The target was ribosomal protein L22e from Dikarya.

Target sequence: MTSTTQKFFVDFKKPATDGVFDGPAFEKFLHDRIKVAGRAGQLGDKIKIQSEGVHKLSVSSTIPFSKRYLKYLTKKFLKKHQIRNYIRVIASSKNTYELRYFVVDEQDPEDDDDAAP

Starting binder, a 65-residue miniprotein: PELSEEERERLKREIRRRLIKILFKILKALMKYLKKNGGSRKNRKRLYRLIRKIIRRIRELLKQQ

Predicted complex (target, then binder):
């Protein structure tokens, strides 16, 4: 059966609600930075980035795309906007990252064992 | 035509201003969290350290204005 489509989420509700995180800018950043066959910004129908309301987005992929790669890109975005030191990218479930302020809880164990794409 | 040096400096100041605003919003959110529950004792200590770092960063950015 065709079960090769992977779907990951980034939940940025808390910082977005506070006006700290720009969801539309993040969506554009992901579109421009995700590489397919070594070329950024050419997602075609292989990778789909969709807003899931005003505080979450999803990334669907029919090609190899790791959850860790999404974390890397999310951290890159936070660093570009100079807020990386204040916002953590936390694995809240198997397919979801959540953006939280650095001091919300003890750091969760990093369950990310994916290789880079 | 390319940006003049004056226009580049204005853009840098605007970007700095936006970052300062964002840092104040983060500070407000962290102080609100602390006021409401603050979590564990360890979490409160980490929050306090982060708040001090944010205040220091804001002061640095304001100095450049």
């Amino acid at each position: 059966m065709t079960s090769t489509t992977q779907k990951f989420f980034v939940d940025f509700k808390k910082p977005a609600t506070d006006g700290v995180f720009d969801g539309p800018a993040f969506e554009k950043f992901l579109h421009d930075r995700i590489k397919v066959a070594g070329r950024a910004g050419q997602l075609g129908d292989k990778i789909k980035i969709q807003s899931e309301g005003v505080h979450k987005l999803s990334v669907s992929s029919t090609i190899p795309f790791s959850k860790r790669y999404l974390k890397y890109l999310t951290k890159k975005f936070l660093k570009k906007h100079q807020i990386r030191n204040y916002i953590r990218v936390i694995a809240s479930s198997k397919n979801t990252y959540e953006l939280r302020y650095f001091v919300v809880d003890e750091q969760d164990p990093e369950d990310d064992d994916d290789a880079a794409p | 035509p390319e940006l003049s040096e004056e226009e580049r400096e204005r853009l840098k100041r605007e970007i700095r201003r936006r970052l300062i605003k964002i840092l104040f919003k983060i500070l407000k959110a962290l102080m609100k969290y602390l006021k409401k529950n603050g979590g564990s004792r360890k979490n409160r200590k980490r929050l306090y350290r982060l708040i001090r770092k944010i205040i220091r960063r804001i002061r640095e950015l304001l100095k450049q204005q």

All structures and binding effects described here were computed, and none was measured.

For the I26→Y + R46→N mutant, predicted affinity fell relative to the starting design. The changes put a larger aromatic side chain on the binder's first helix and removed a positive charge from its second. Neither design could be placed reliably on the target, so no contacts explained the drop.

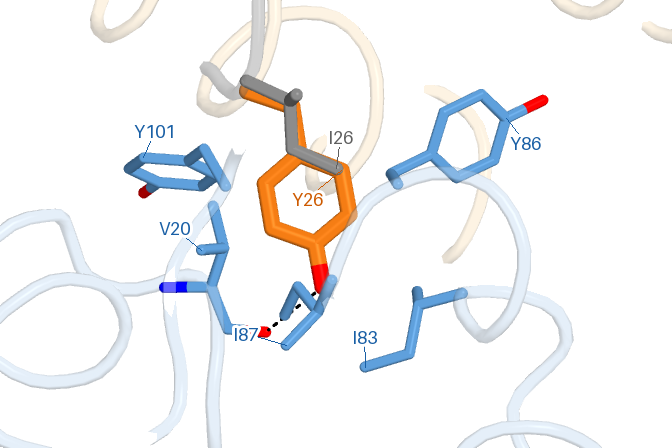
Binder change I26→Y, with the old side chain in gray, the new one in orange, and target V20, I83, Y86 and Y101 in blue. Each close-up shows one of several predicted models, with close polar atoms joined by dashes; the description keeps to bonds found in a majority of the models.

For the K42→R + R57→Y mutant, the interface was predicted to bind worse than that of the start. On the binder's second helix, one change kept a positive charge and the other traded one for an aromatic ring. The binding mode stayed uncertain, leaving the cause open.

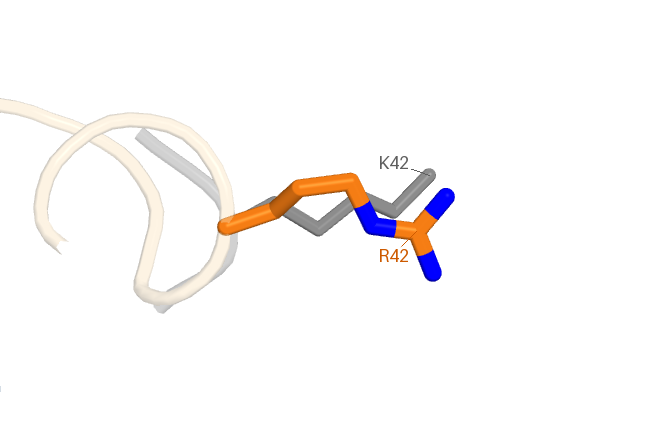
Binder change K42→R, with no target residue near enough to be drawn.

With I22→L + I26→V, predicted binding weakened. Both binder positions stayed aliphatic, one with different branching and one a carbon smaller. Again there was no dependable complex to interpret, and the starting design remained the current lead.

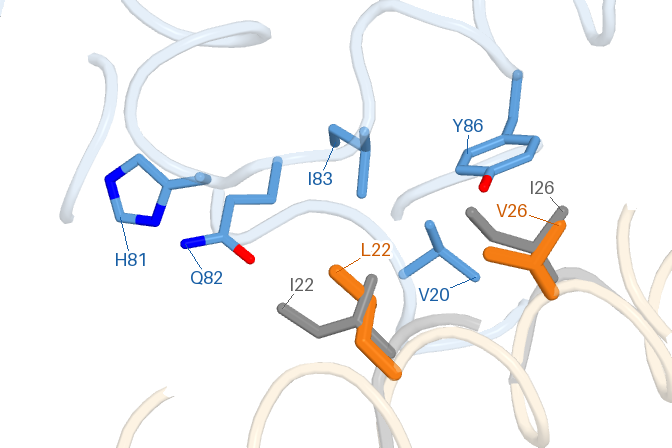
Binder changes I22→L + I26→V beside target V20, Q82, I83 and Y86.

Carrying L30→F + I54→V, the binder was predicted to bind far better than the current lead. A well-defined complex appeared, in which binder F30 lay against target Y86 and Y101 while binder V54 met Y86 from the other helix. An aromatic ring plausibly suited this pair of tyrosines, and the smaller valine may have let the helices settle around Y86, though neither change was tested alone. This mutant became the current lead.

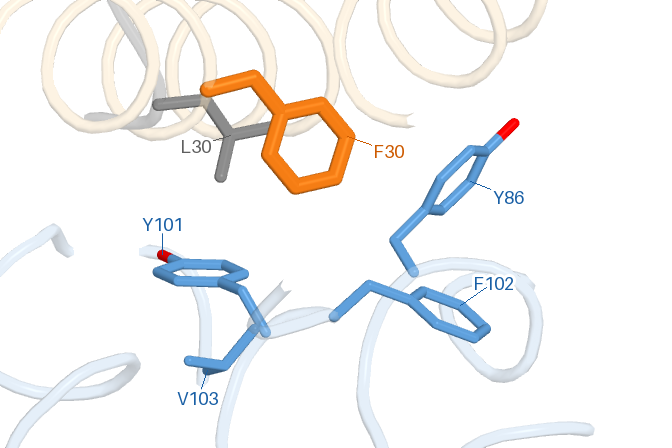
Binder change L30→F among target Y86, Y101, F102 and V103.

With N43→M + L50→F in place, computed binding fell. Binder N43 had grazed target V104 and D105, and methionine made equally faint contact with V103 and E106. Binder F50 kept the leucine's contact with target F102 and also reached V103, so the contacts gave no clear reason for the loss.

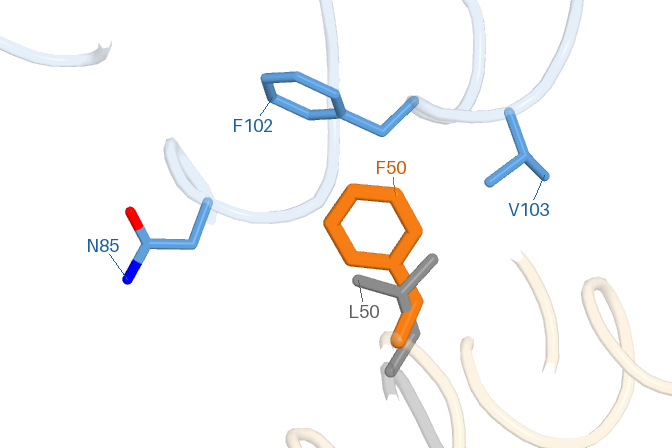
Binder change L50→F near target N85, F102 and V103.

L23→I + L47→W severely impaired predicted binding. Binder L23 had rested on target Y86, L47 had lacked a consistent partner, and the mutant no longer had a definite position on the target. Branching close to the backbone may have spoiled the fit to Y86, or the tryptophan may have been too bulky.

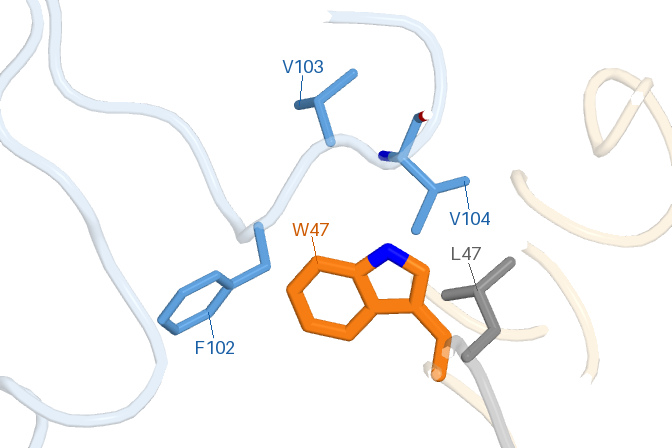
Binder change L47→W shown against target F102, V103 and V104.

For the L19→E + N43→S mutant, modelled affinity dropped below that of the current lead. Binder L19 had packed against target Q82, whereas glutamate only brushed Q82 and Y86, and binder S43 held no lasting contact. Elsewhere, binder K32 gained a salt bridge to target D18, but binder F30, Y33 and R57 lost their respective contacts with target Y86, V103 and Q82. The new charge pair apparently could not make up for the lost packing and hydrogen bond.

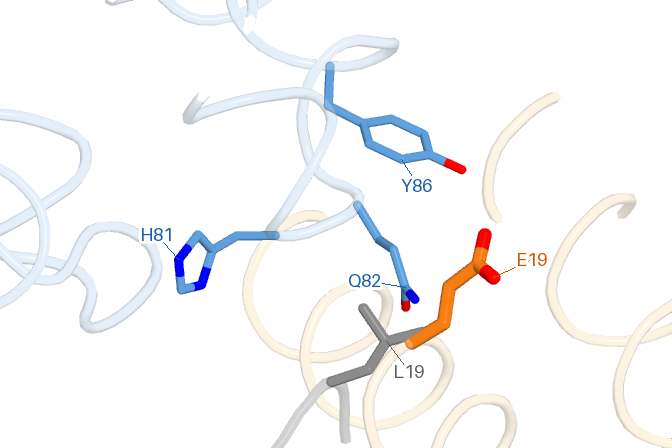
Binder change L19→E beside target H81, Q82 and Y86.

For the K25→E + R46→E mutant, the interface was predicted to bind far worse. Binder K25 had lain against target G19, and binder R46 had formed a salt bridge with target D108. With both charges reversed, no reliable complex emerged. Repulsion from acidic target residues such as D18 and D108 was a likely cause.

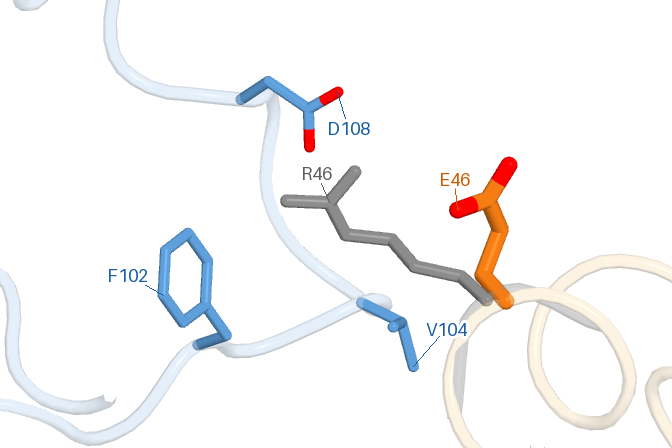
Binder change R46→E shown against target F102, V104 and D108.

With I22→V + F30→G, predicted binding weakened sharply. Binder I22 had covered target V20, and binder F30 had spanned target Y86 and Y101, but the mutant's placement was uncertain. Glycine removed the whole ring and tends to destabilize helices, which probably mattered, although the shorter valine could also have contributed.

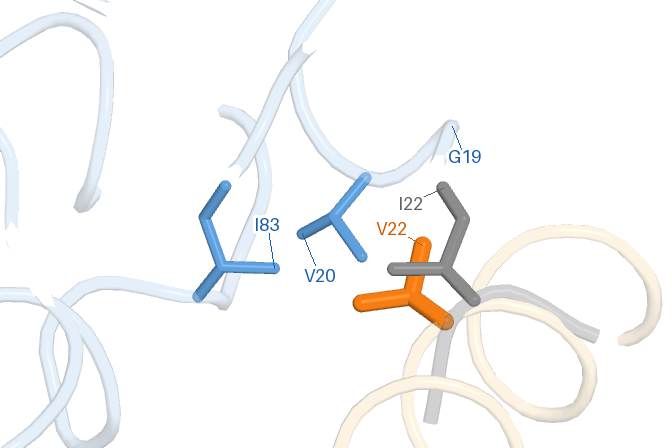
Binder change I22→V shown against target G19, V20 and I83.

Carrying L19→Y + R46→V, the binder was expected to bind worse than the current lead. Binder Y19 stayed against target Q82 and added a hydrogen bond to its backbone. Binder V46, however, gave up the salt bridge to target D108 and only skimmed V104, a loss that may have outweighed the new bond.

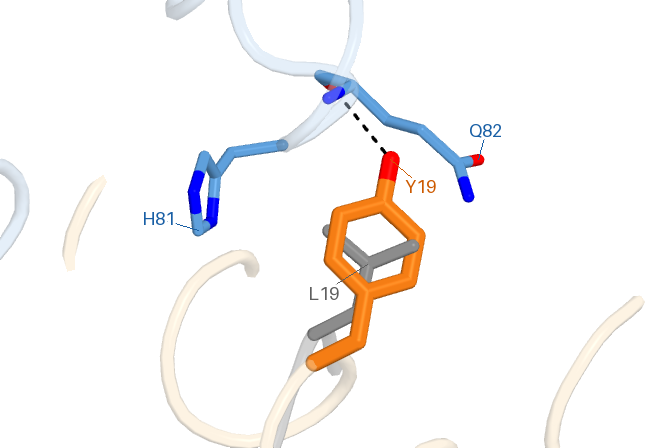
Binder change L19→Y beside target H81 and Q82.

With A29→V + Y33→E in place, predicted binding rose. Binder V29 met target Y101 as alanine had, but offered it more nonpolar surface. Binder Y33 had touched target K14, Y101 and V103, and glutamate kept only V103. Fuller packing by the valine or a negative charge in the vicinity of target K14 might have helped, though no salt bridge was seen. Both changes passed into the current lead.

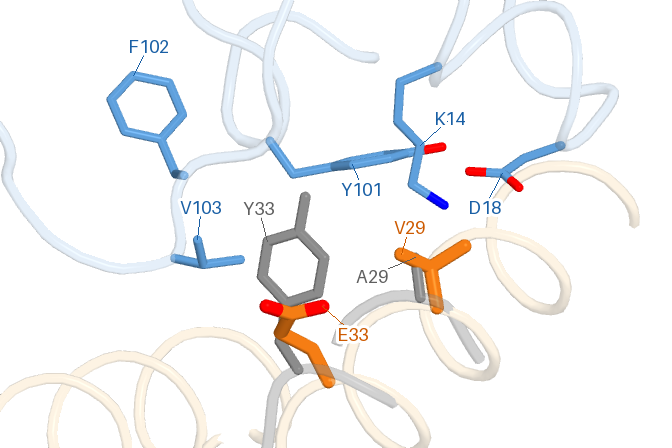
Binder changes A29→V + Y33→E near target K14, D18, Y101 and V103.

I15→E + L50→I left predicted binding about where it was. Binder position 15 had no stable target partner before or after, and binder I50 sat on target F102 just as leucine had. Binder R46 gained a hydrogen bond to the backbone of target E106 without evident benefit, and the changes were not kept.

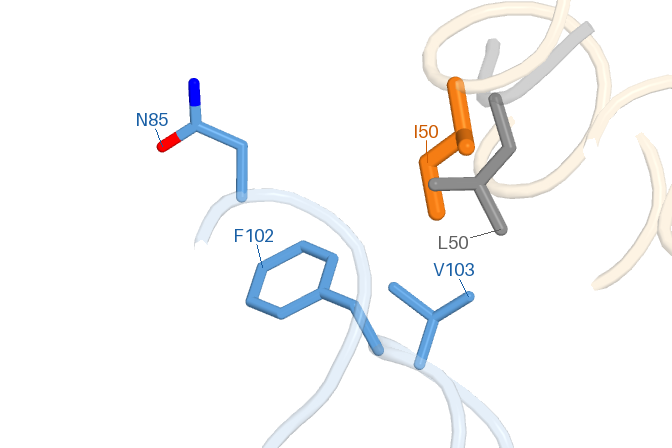
Binder change L50→I near target N85, F102 and V103.

For the L23→A + L50→F mutant, predicted affinity fell far below that of the current lead. The two binder leucines had contacted target Y86 and F102, respectively, and without them the complex was poorly defined. Alanine probably left a gap beside Y86, but phenylalanine at binder position 50 had now appeared in two weaker mutants and may have shared the blame.

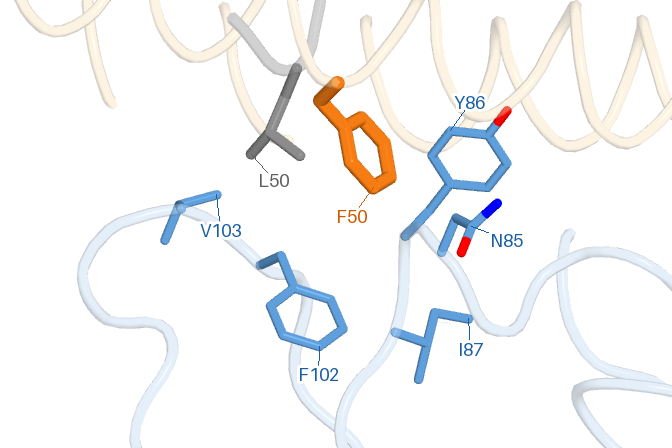
Binder change L50→F shown against target N85, Y86, F102 and V103.

For the L23→M + N43→E mutant, the modelled interface bound worse. Binder M23 still reached target Y86, while binder E43 lost the asparagine's contact with target V104. That loss, an added negative charge near the target's acidic tail, or the greater flexibility of methionine could each have been responsible.

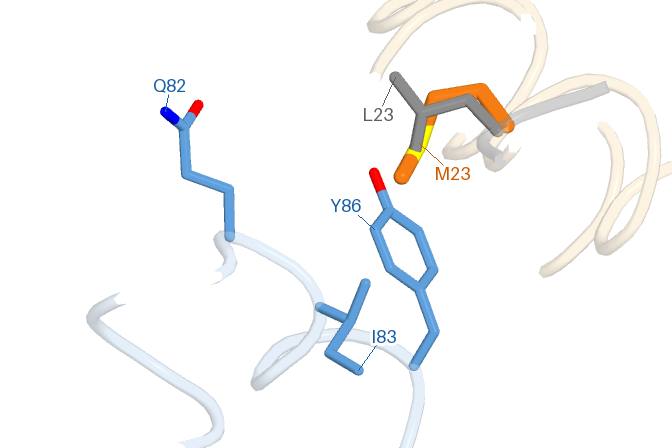
Binder change L23→M beside target Q82, I83 and Y86.

With K28→R + L50→I, predicted binding held roughly steady. Neither side chain at binder position 28 engaged the target consistently. Binder I50 kept target F102 and also touched Y86, again suggesting that isoleucine could stand in for leucine there. The current lead was unchanged.

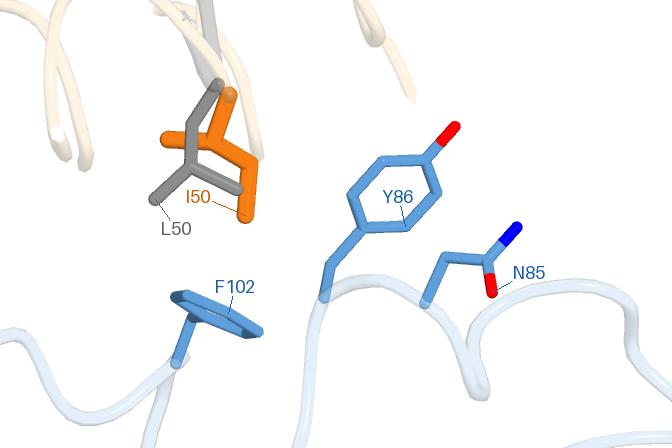
Binder change L50→I near target N85, Y86 and F102.

Carrying K25→R + R57→H, the binder was predicted to bind better than the current lead. Binder K25 had by then only grazed target D18, G19 and V20, whereas arginine lay against G19 and hydrogen-bonded to its backbone. Binder H57 preserved the hydrogen bond to target Q82, packed against that residue and added a hydrogen bond to target Y86. Better-placed polar groups at either position could have explained the gain, and both changes joined the current lead.

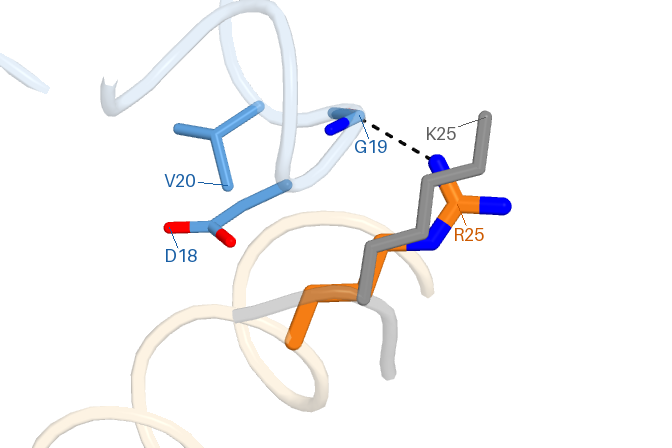
Binder change K25→R beside target D18, G19 and V20.

With K42→R + V54→D in place, computed binding fell steeply. Binder K42 had made no regular target contact, while binder V54 had pressed against target Y86. The mutant had no trustworthy placement, most plausibly because burying a carboxylate against that ring was costly, although the arginine's effect was not isolated.

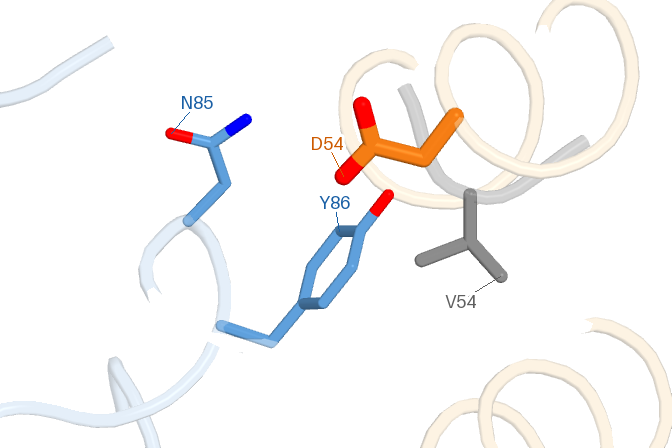
Binder change V54→D shown against target N85 and Y86.

L19→A + K35→R impaired predicted binding. Binder A19 still touched target Q82, and binder position 35 had no persistent partner in either form. The same residues remained in contact, so the loss may have reflected the smaller surface that alanine offered.

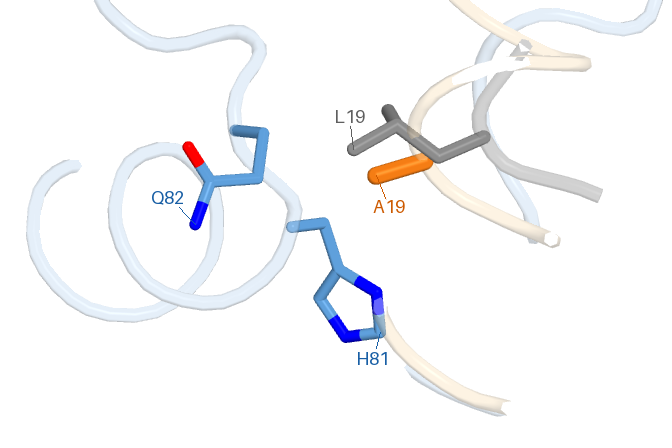
Binder change L19→A beside target H81 and Q82.

For the L19→H + R46→Y mutant, predicted affinity fell relative to the current lead. Binder H19 stayed on target Q82 and hydrogen-bonded to the backbone of H81. Binder R46 had rested on target F102, close to the like charge of target R88, and tyrosine contacted V104 instead. Losing the leucine or the F102 contact may have cost more than the new bond and the relief of repulsion returned.

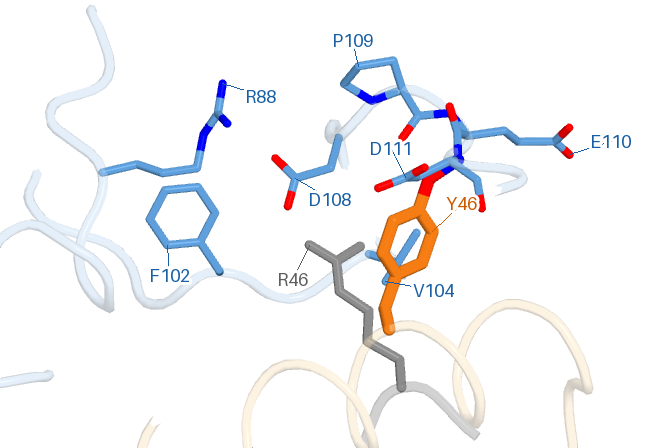
Binder change R46→Y near target R88, F102, V104 and D108.

The best design overall carried K25→R + A29→V + L30→F + Y33→E + I54→V + R57→H. It had a confidently modelled interface and was predicted to bind far better than the start.

Final sequence: PELSEEERERLKREIRRRLIKILFRILKVFMKELKKNGGSRKNRKRLYRLIRKVIRHIRELLKQQ

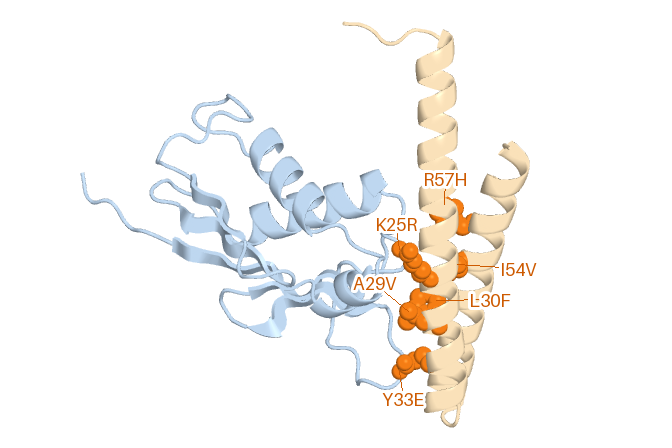
The final complex, with the target in pale blue, the binder in pale orange and the side chains that differ from the start as orange spheres.

Taken together, the predictions favored nonpolar packing from both binder helices around target Y86 and Y101. Binder L23, I26, F30 and V54 gathered on Y86, with K53 alongside, while V29 and F30 covered Y101. The preferred combination was an aromatic ring at binder position 30, compact hydrophobic side chains at 29 and 54, and leucine at 23. Around this core, binder I22 covered target V20, and either leucine or isoleucine at binder position 50 suited target F102.

At the rim, the predictions favored hydrogen bonds from binder R25 to the backbone of target G19 and from binder H57 to target Q82 and Y86, with binder E33 beside target V103. They also favored keeping binder L19 on target Q82, binder N43 by target V104 and D105, and binder R46 on target F102, since every mutant that replaced one of them fared worse.

Because changes always came in pairs, these preferences were inferences about single positions. On that footing, the predictions argued against stripping side chains from binder positions 23 and 30, placing bulky aromatics at 47 or 50, burying a charge at 54, and turning 25 and 46 acidic near the target's own acidic residues.